The surface this binder covers is a strip along two helices of a TolC family protein from Gammaproteobacteria, together with the loop that follows one of them. It is largely hydrophobic, with polar and charged side chains around its edges.

The target sequence is: AYSSPAQDLNKRTRTTYAQLQTIRQNKDALANAIEAASIAFVYTRKEFDVGTKTTFDLLNTEQKLLDAQTQKTVNDQDEVVFVYQLLDQMGRLNNLVPMQTAQQVNNE

The starting design, a helical minibinder of 81 residues, is: MSTLDVIAFIMGLTAEEKEILETSEAGREAIGEIIDAIDEAMDELRNNPDLTDEERQKLAAKLQKKVKKIVKKAKKKAKKE

This is the structural model for those sequences.
């Protein structure tokens, strides 16, 4: 079916909006994953200090903490990317509406 | 979906804040200021392609703060009418 450039851009904008919603919904789960991994690292370090855990155990928990931190960093980076993508799409929609408007000056 | 819907979502505006922007003369002026602030942030991003992810994140947070201040001022102006 046919669609106008404005309709196509609106569809992509709605898609980007939904993607950003998902990214923002993931924030709490990722924060909880970091907290859990951090607690596990702290206790493994204590057990390492008293000789009940090995260097391998400590490095393994450290890697799991790093992985959780990386996931949050990637999610935060993605959030910024989609924020700017959505703002750019919104600016392009304004350019498809004629005139020098604050978006509601005329019958736009 | 309107431009204001997108702005409100991105910037975390409350329903009250969005209504002020939709329904008051001060809100209409504030929308222009918000768009200008967004344009400035987008220009900074375009002019500085080597910004780190942390720097881009700080720019987004700075933009949100600026938008919240603009809305707060508009709320005060709308109450005077």

Every structure and every verdict on binding here comes from computation, not experiment. At the outset, the binder's first helix lays Phe9 among the target's Tyr17, Leu20, Gln21, Arg24 and Leu86, while its Thr3, Val6 and Ile7 gather around the target's Met90. The third and fourth helices cover the target's Val80, Tyr84, Leu87 and Asp88. Each round edits the best design so far, which we call the baseline, and is judged against it.

We begin with Leu45→Asn, in the binder's third helix, and the predicted effect is negative. Leucine rests against the ring of the target's Tyr84. With asparagine there, the model cannot place the binder reliably, so we have no new contacts to inspect. Trading a hydrocarbon for a polar amide may weaken that contact, at least in this version of the binder. We keep the starting design.

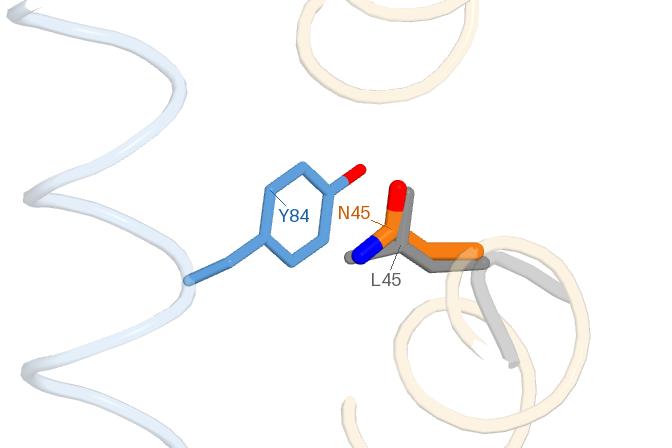
Leu45→Asn beside the target's Tyr84, with the old side chain in gray, the new one in orange and target residues in blue. The close-ups each come from a single predicted structure, whose polar contacts are dashed; some don't hold up in repeat predictions, and the text doesn't count them.

Round two, Ile7→Tyr in the first helix, is predicted to stabilize the complex by a large margin. Isoleucine touches only the target's Met90. Tyrosine keeps that contact, reaches Leu87 and hydrogen-bonds to Asn94. A ring tipped with a hydroxyl plausibly suits a spot where hydrophobic surface meets a polar rim. Elsewhere, the binder's Val6 and Met11 pick up the target's Tyr17 and Leu87, respectively, while its Met1 leaves Arg14 and its Phe9 leaves Leu86. Tyr7 joins the baseline.

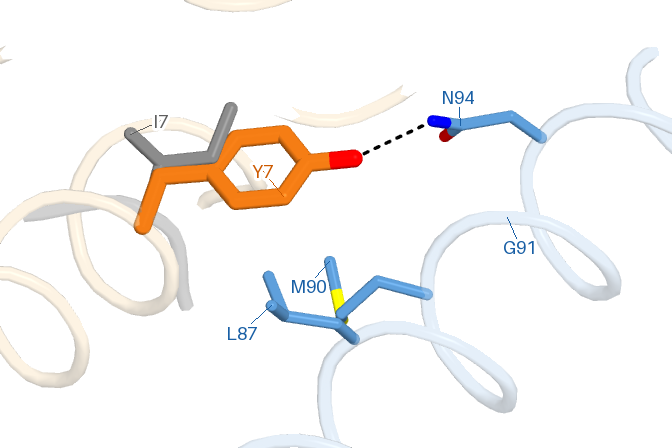
Ile7→Tyr with the target's Leu87, Met90, Gly91 and Asn94.

Next comes Ala41→Met, in the third helix, where the predicted effect is strongly negative. The alanine has no consistent contact with the target, and the methionine variant has no dependable bound position. The longer side chain may be hard to accommodate near the target's Tyr84 with these particular neighbours, but the contacts cannot tell us. Alanine stays.

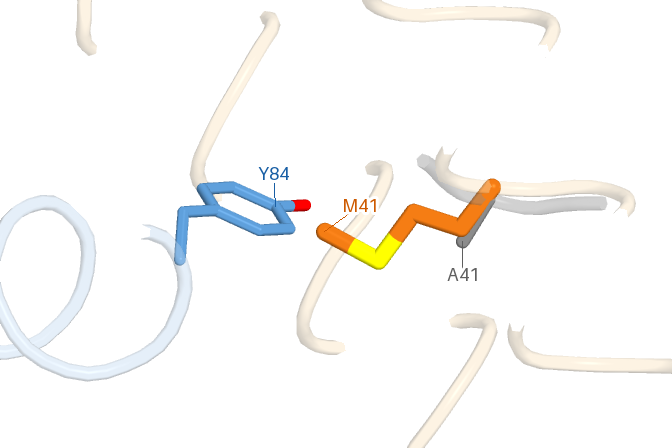
Ala41→Met near the target's Tyr84, with the variant overlaid on the earlier design's pose.

Round four revisits Leu45→Asn, now with Tyr7 present, and the predicted effect is positive. Asparagine lies against the target's Tyr84, just as leucine does. The binder's Arg46 gains a salt bridge to the target's Asp88 and its Asp53 meets Gln77, although its Arg56 gives up a backbone hydrogen bond to Tyr84. So position 45 need not be hydrophobic. Perhaps Tyr7 steadies the binder enough for this end to adjust, which would explain why the same edit fares differently. We carry Asn45 forward.

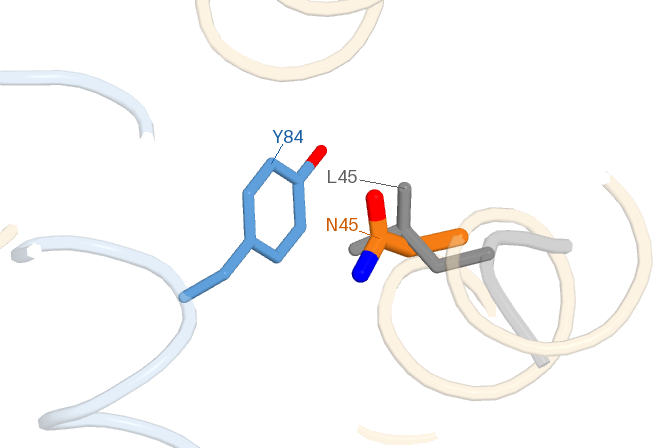
Leu45→Asn in the Tyr7 design, next to the target's Tyr84.

Thr3→Lys, near the start of the first helix, is predicted to destabilize the complex severely. Threonine sits against the target's Met90, and with lysine in its place no trustworthy arrangement emerges. One possibility is that the long, charged side chain cannot settle in this corner while the bulky Tyr7 lies a helical turn away. The baseline is unchanged.

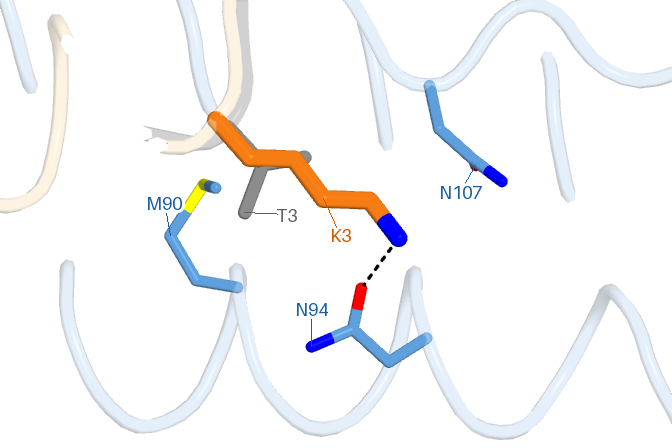
Thr3→Lys with the target's Met90, Asn94 and Asn107.

Round six combines Thr3→Lys/Tyr7→Ile/Ala41→Met, and together they are predicted to stabilize the complex. The binder shifts on the target. Where threonine touches just Met90, Lys3 lies along the target's Met90, Leu93 and Leu96, hydrogen-bonds to the backbone of Gly91, and forms a backbone-to-backbone hydrogen bond with Asn95. Lysine can do this because its stem is greasy and its tip donates hydrogen bonds. Ile7 keeps Met90 but surrenders the tyrosine's contacts with Leu87 and Asn94. Met41 rests against the target's Tyr84, which alanine only grazes.

Elsewhere, the binder's Ser2 gains the target's Asn95 and Val97, and its Met1 regains Arg14. The Arg46 salt bridge goes, as do the contacts that Val6 and Met11 acquired earlier. Notice that Lys3 and Met41 each fared badly as single edits beside Tyr7. Removing the ring may let the binder settle closer to the target's loop, but we cannot credit any one edit. All three enter the baseline.

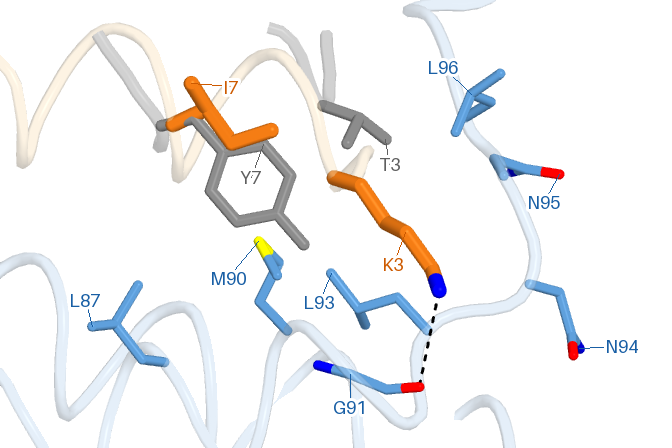
Thr3→Lys and Tyr7→Ile with the target's Leu87, Met90, Gly91, Leu93, Asn94, Asn95 and Leu96.

For Ile38→Ser, in the third helix, the predicted effect is sharply negative. Isoleucine spans the target's Leu87 and Met90, in the middle of the hydrophobic strip, and the serine variant cannot be placed with any certainty. A small polar side chain probably leaves those two residues poorly covered. We keep isoleucine.

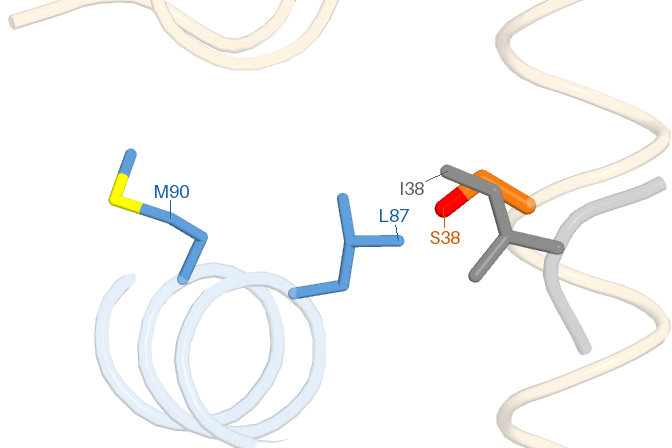
Ile38→Ser with the target's Leu87 and Met90.

Round eight is Ile10→Val, in the first helix, and the predicted effect is neutral. Valine, shorter by one carbon, still touches the target's Leu86 and Leu87 and keeps the hydrogen bond from its backbone to Arg24. The binder's Met1 adds a contact with the target's Thr13. A slightly smaller branched side chain seems to serve equally well, but with no clear gain, Ile10 remains.

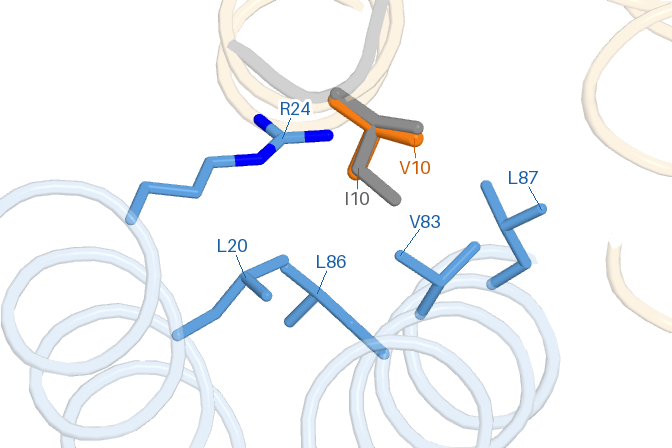
Ile10→Val among the target's Leu20, Arg24, Val83, Leu86 and Leu87.

Ile31→Ser, in the third helix, is predicted to destabilize the complex. Isoleucine leans on Leu96 in the target's loop, whereas serine finds no lasting partner. The binder's Ser2 also loses the target's Asn95, Val97 and Pro98, which suggests that Ile31 helps hold the loop against the binder. The salt bridge from the binder's Arg46 to Asp88 returns without making up the difference, and the edit is dropped.

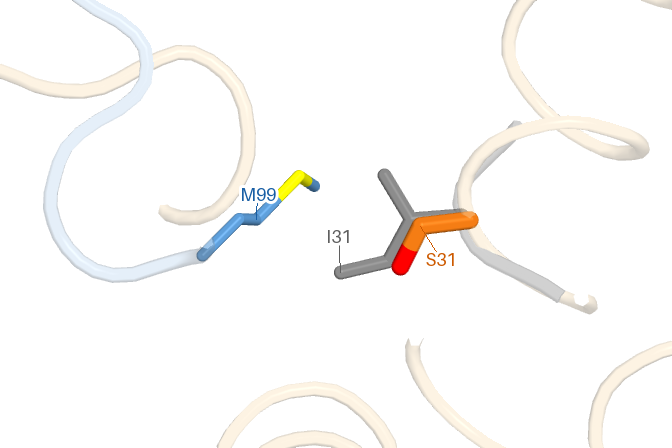
Ile31→Ser near the target's Met99, with the old binder overlaid on the new pose.

Round ten brings Ser2→Thr/Ile10→Phe/Gln57→Arg, with a strongly negative predicted effect. In the baseline, Ser2 lies against the target's Asn95, Val97 and Pro98, Ile10 against Leu86 and Leu87, and Gln57 against Val80. The variant yields no reliable complex. A phenyl ring could crowd the space that isoleucine and valine both fit, but either of the other edits could also be responsible. None is kept.

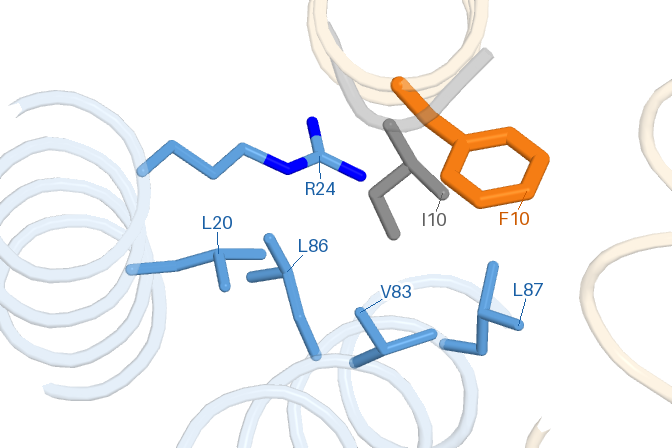
Ile10→Phe among the target's Leu20, Arg24, Val83, Leu86 and Leu87, with the variant overlaid on the earlier design's pose.

With Phe9→Trp, the complex is predicted to be greatly destabilized. Phenylalanine nestles among the target's Tyr17, Leu20, Gln21, Arg24 and Leu86, and its backbone hydrogen-bonds to Arg24. Tryptophan is also aromatic, yet the model finds no convincing way to seat this variant. The likely reading is a pocket that fits one ring closely and has little room for two. Phe9 stays.

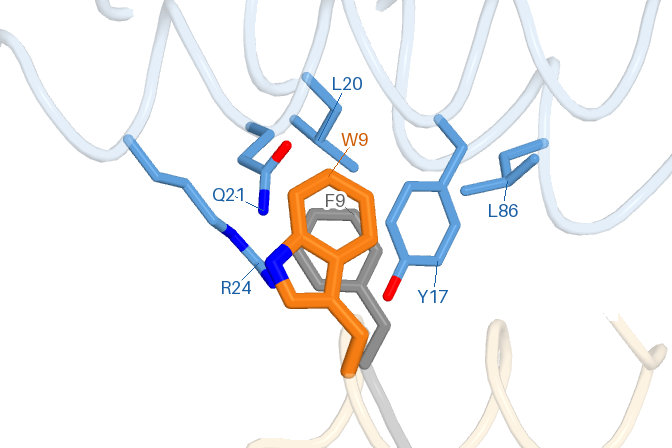
Phe9→Trp with the target's Tyr17, Leu20, Gln21, Arg24 and Leu86, the variant overlaid on the earlier design's pose.

Round twelve makes the edit Leu4→Val, and the predicted effect is large and negative. Leucine touches the target's Val97 and Pro98, and its backbone hydrogen-bonds to the backbone of Leu96. Valine holds none of these, and the binder's Ser2 lets go of the loop too. Valine is shorter and branches close to the main chain, so it may neither reach the loop nor allow the backbones to pair. We retain leucine.

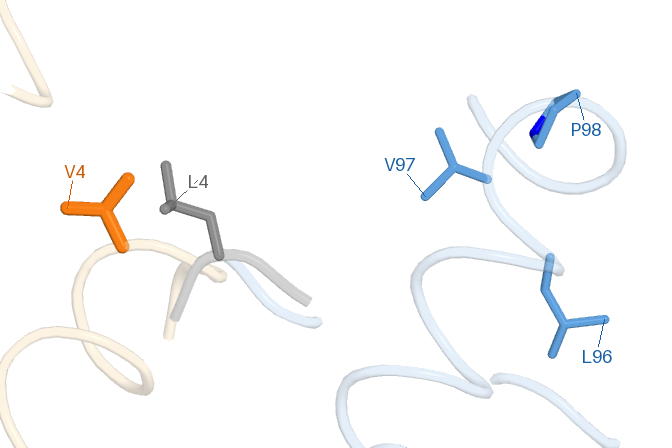
Leu4→Val with the target's Leu96, Val97 and Pro98.

The combination Leu4→Gln/Ile38→Trp/Gln57→Glu is predicted to destabilize the complex heavily. It puts a polar group where leucine meets the target's Val97 and Pro98, a bulky ring where isoleucine meets Leu87 and Met90, and a negative charge beside Val80. No credible bound arrangement results. The first two edits disturb positions that already look sensitive, though this round cannot divide the blame. The baseline stands.

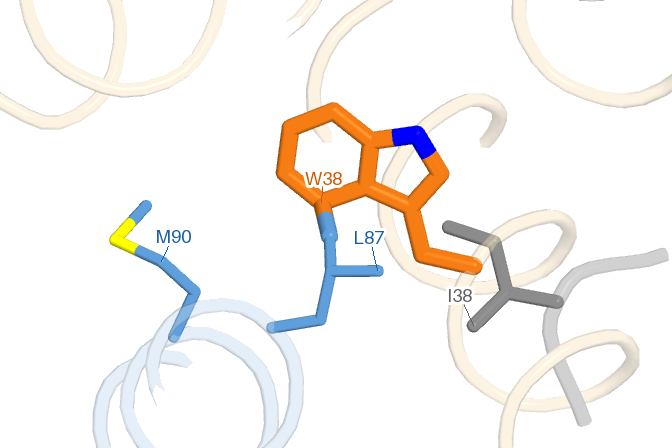
Ile38→Trp with the target's Leu87 and Met90.

In round fourteen we have Phe9→Asp, whose predicted effect is again deeply negative. One might imagine aspartate pairing with the target's Arg24, but the variant has no well-defined position on the target. Losing the ring presumably empties the space by Tyr17, Leu20 and Leu86 and puts a charge in greasy surroundings. Taken with the tryptophan result, this suggests that both size and hydrophobicity matter, and phenylalanine is kept.

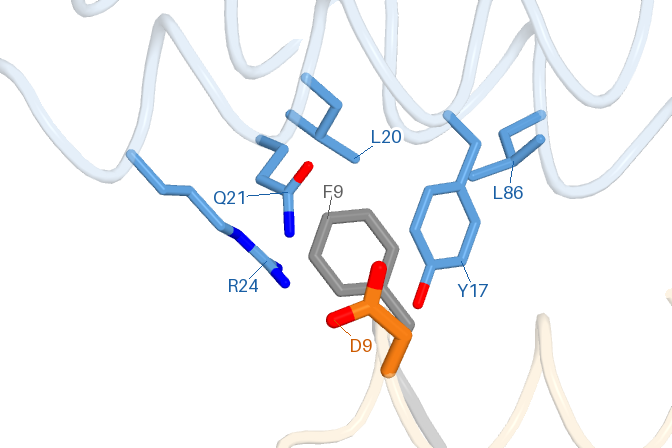
Phe9→Asp with the target's Tyr17, Leu20, Gln21, Arg24 and Leu86, the variant overlaid on the earlier design's pose.

Gln57→Phe, in the fourth helix, leaves predicted stability essentially unchanged. Both side chains touch the target's Val80, and the ring finds no further partner. At this edge of the interface, extra hydrophobic surface apparently buys little. Glutamine stays in the baseline.

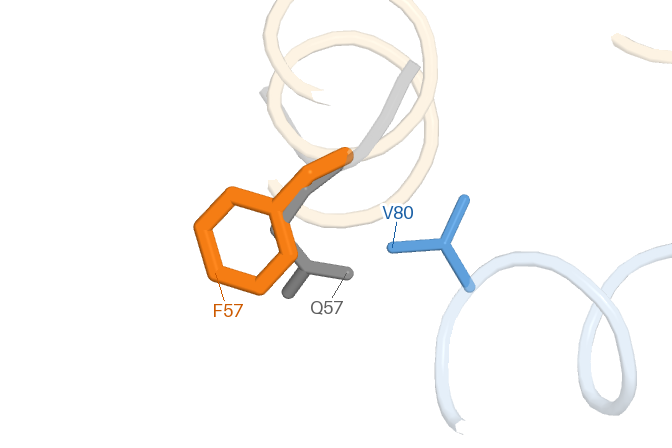
Gln57→Phe beside the target's Val80.

Round sixteen is Ile10→Ala, and the predicted effect is negative by a wide margin. Alanine keeps the backbone hydrogen bond to the target's Arg24 and the contact with Leu87, but no longer reaches Leu86. The binder shifts, bringing its Ala60 against the target's Tyr84 and taking its Ser2 away from Asn95, Val97 and Pro98. Since valine is tolerated, this position seems to need a minimum of bulk to keep the helix seated. The edit is not adopted.

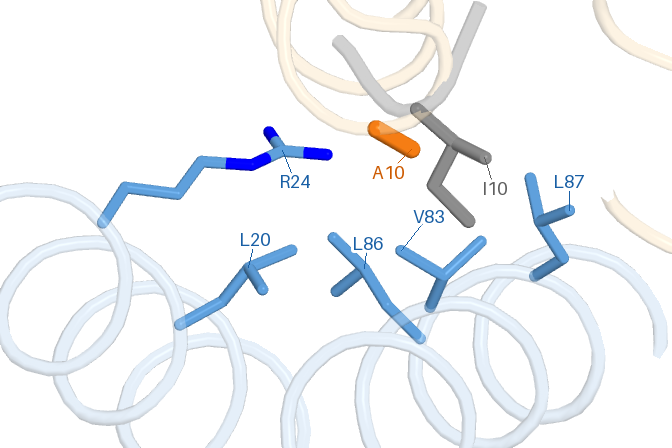
Ile10→Ala among the target's Leu20, Arg24, Val83, Leu86 and Leu87.

The best design overall is therefore the one from round six. It differs from the start by Thr3→Lys/Ala41→Met/Leu45→Asn, and it is predicted to form a far more stable complex, with a confidently modelled interface.

Its sequence is: MSKLDVIAFIMGLTAEEKEILETSEAGREAIGEIIDAIDEMMDENRNNPDLTDEERQKLAAKLQKKVKKIVKKAKKKAKKE

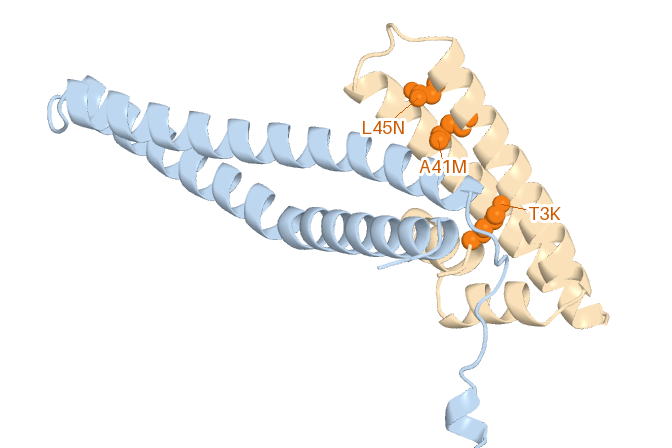
The whole final complex, with the target in pale blue, the binder in pale orange and the side chains that differ from the start as orange spheres.

So what does this target want? The predictions favor phenylalanine at binder position 9, in the pocket around the target's Tyr17, Leu20 and Leu86, with isoleucine or valine at position 10 and isoleucine at 38 covering the neighbouring hydrophobic strip. They also favor a grip on the target's loop, through the binder's Ser2, Lys3, Leu4 and Ile31, mixing hydrophobic contact with backbone hydrogen bonds. Lys3 and Met41, the latter against the target's Tyr84, are favored only as a set with Ile7, while Tyr7 helps in the design that has Thr3 and Ala41. Asn45 also depends on its context, and position 57 accepts either glutamine or phenylalanine.

The predictions argue against tryptophan or aspartate at position 9, alanine at 10, valine at 4, and serine at 31 or 38. At these positions, they favor a hydrophobic side chain of well-matched size and shape.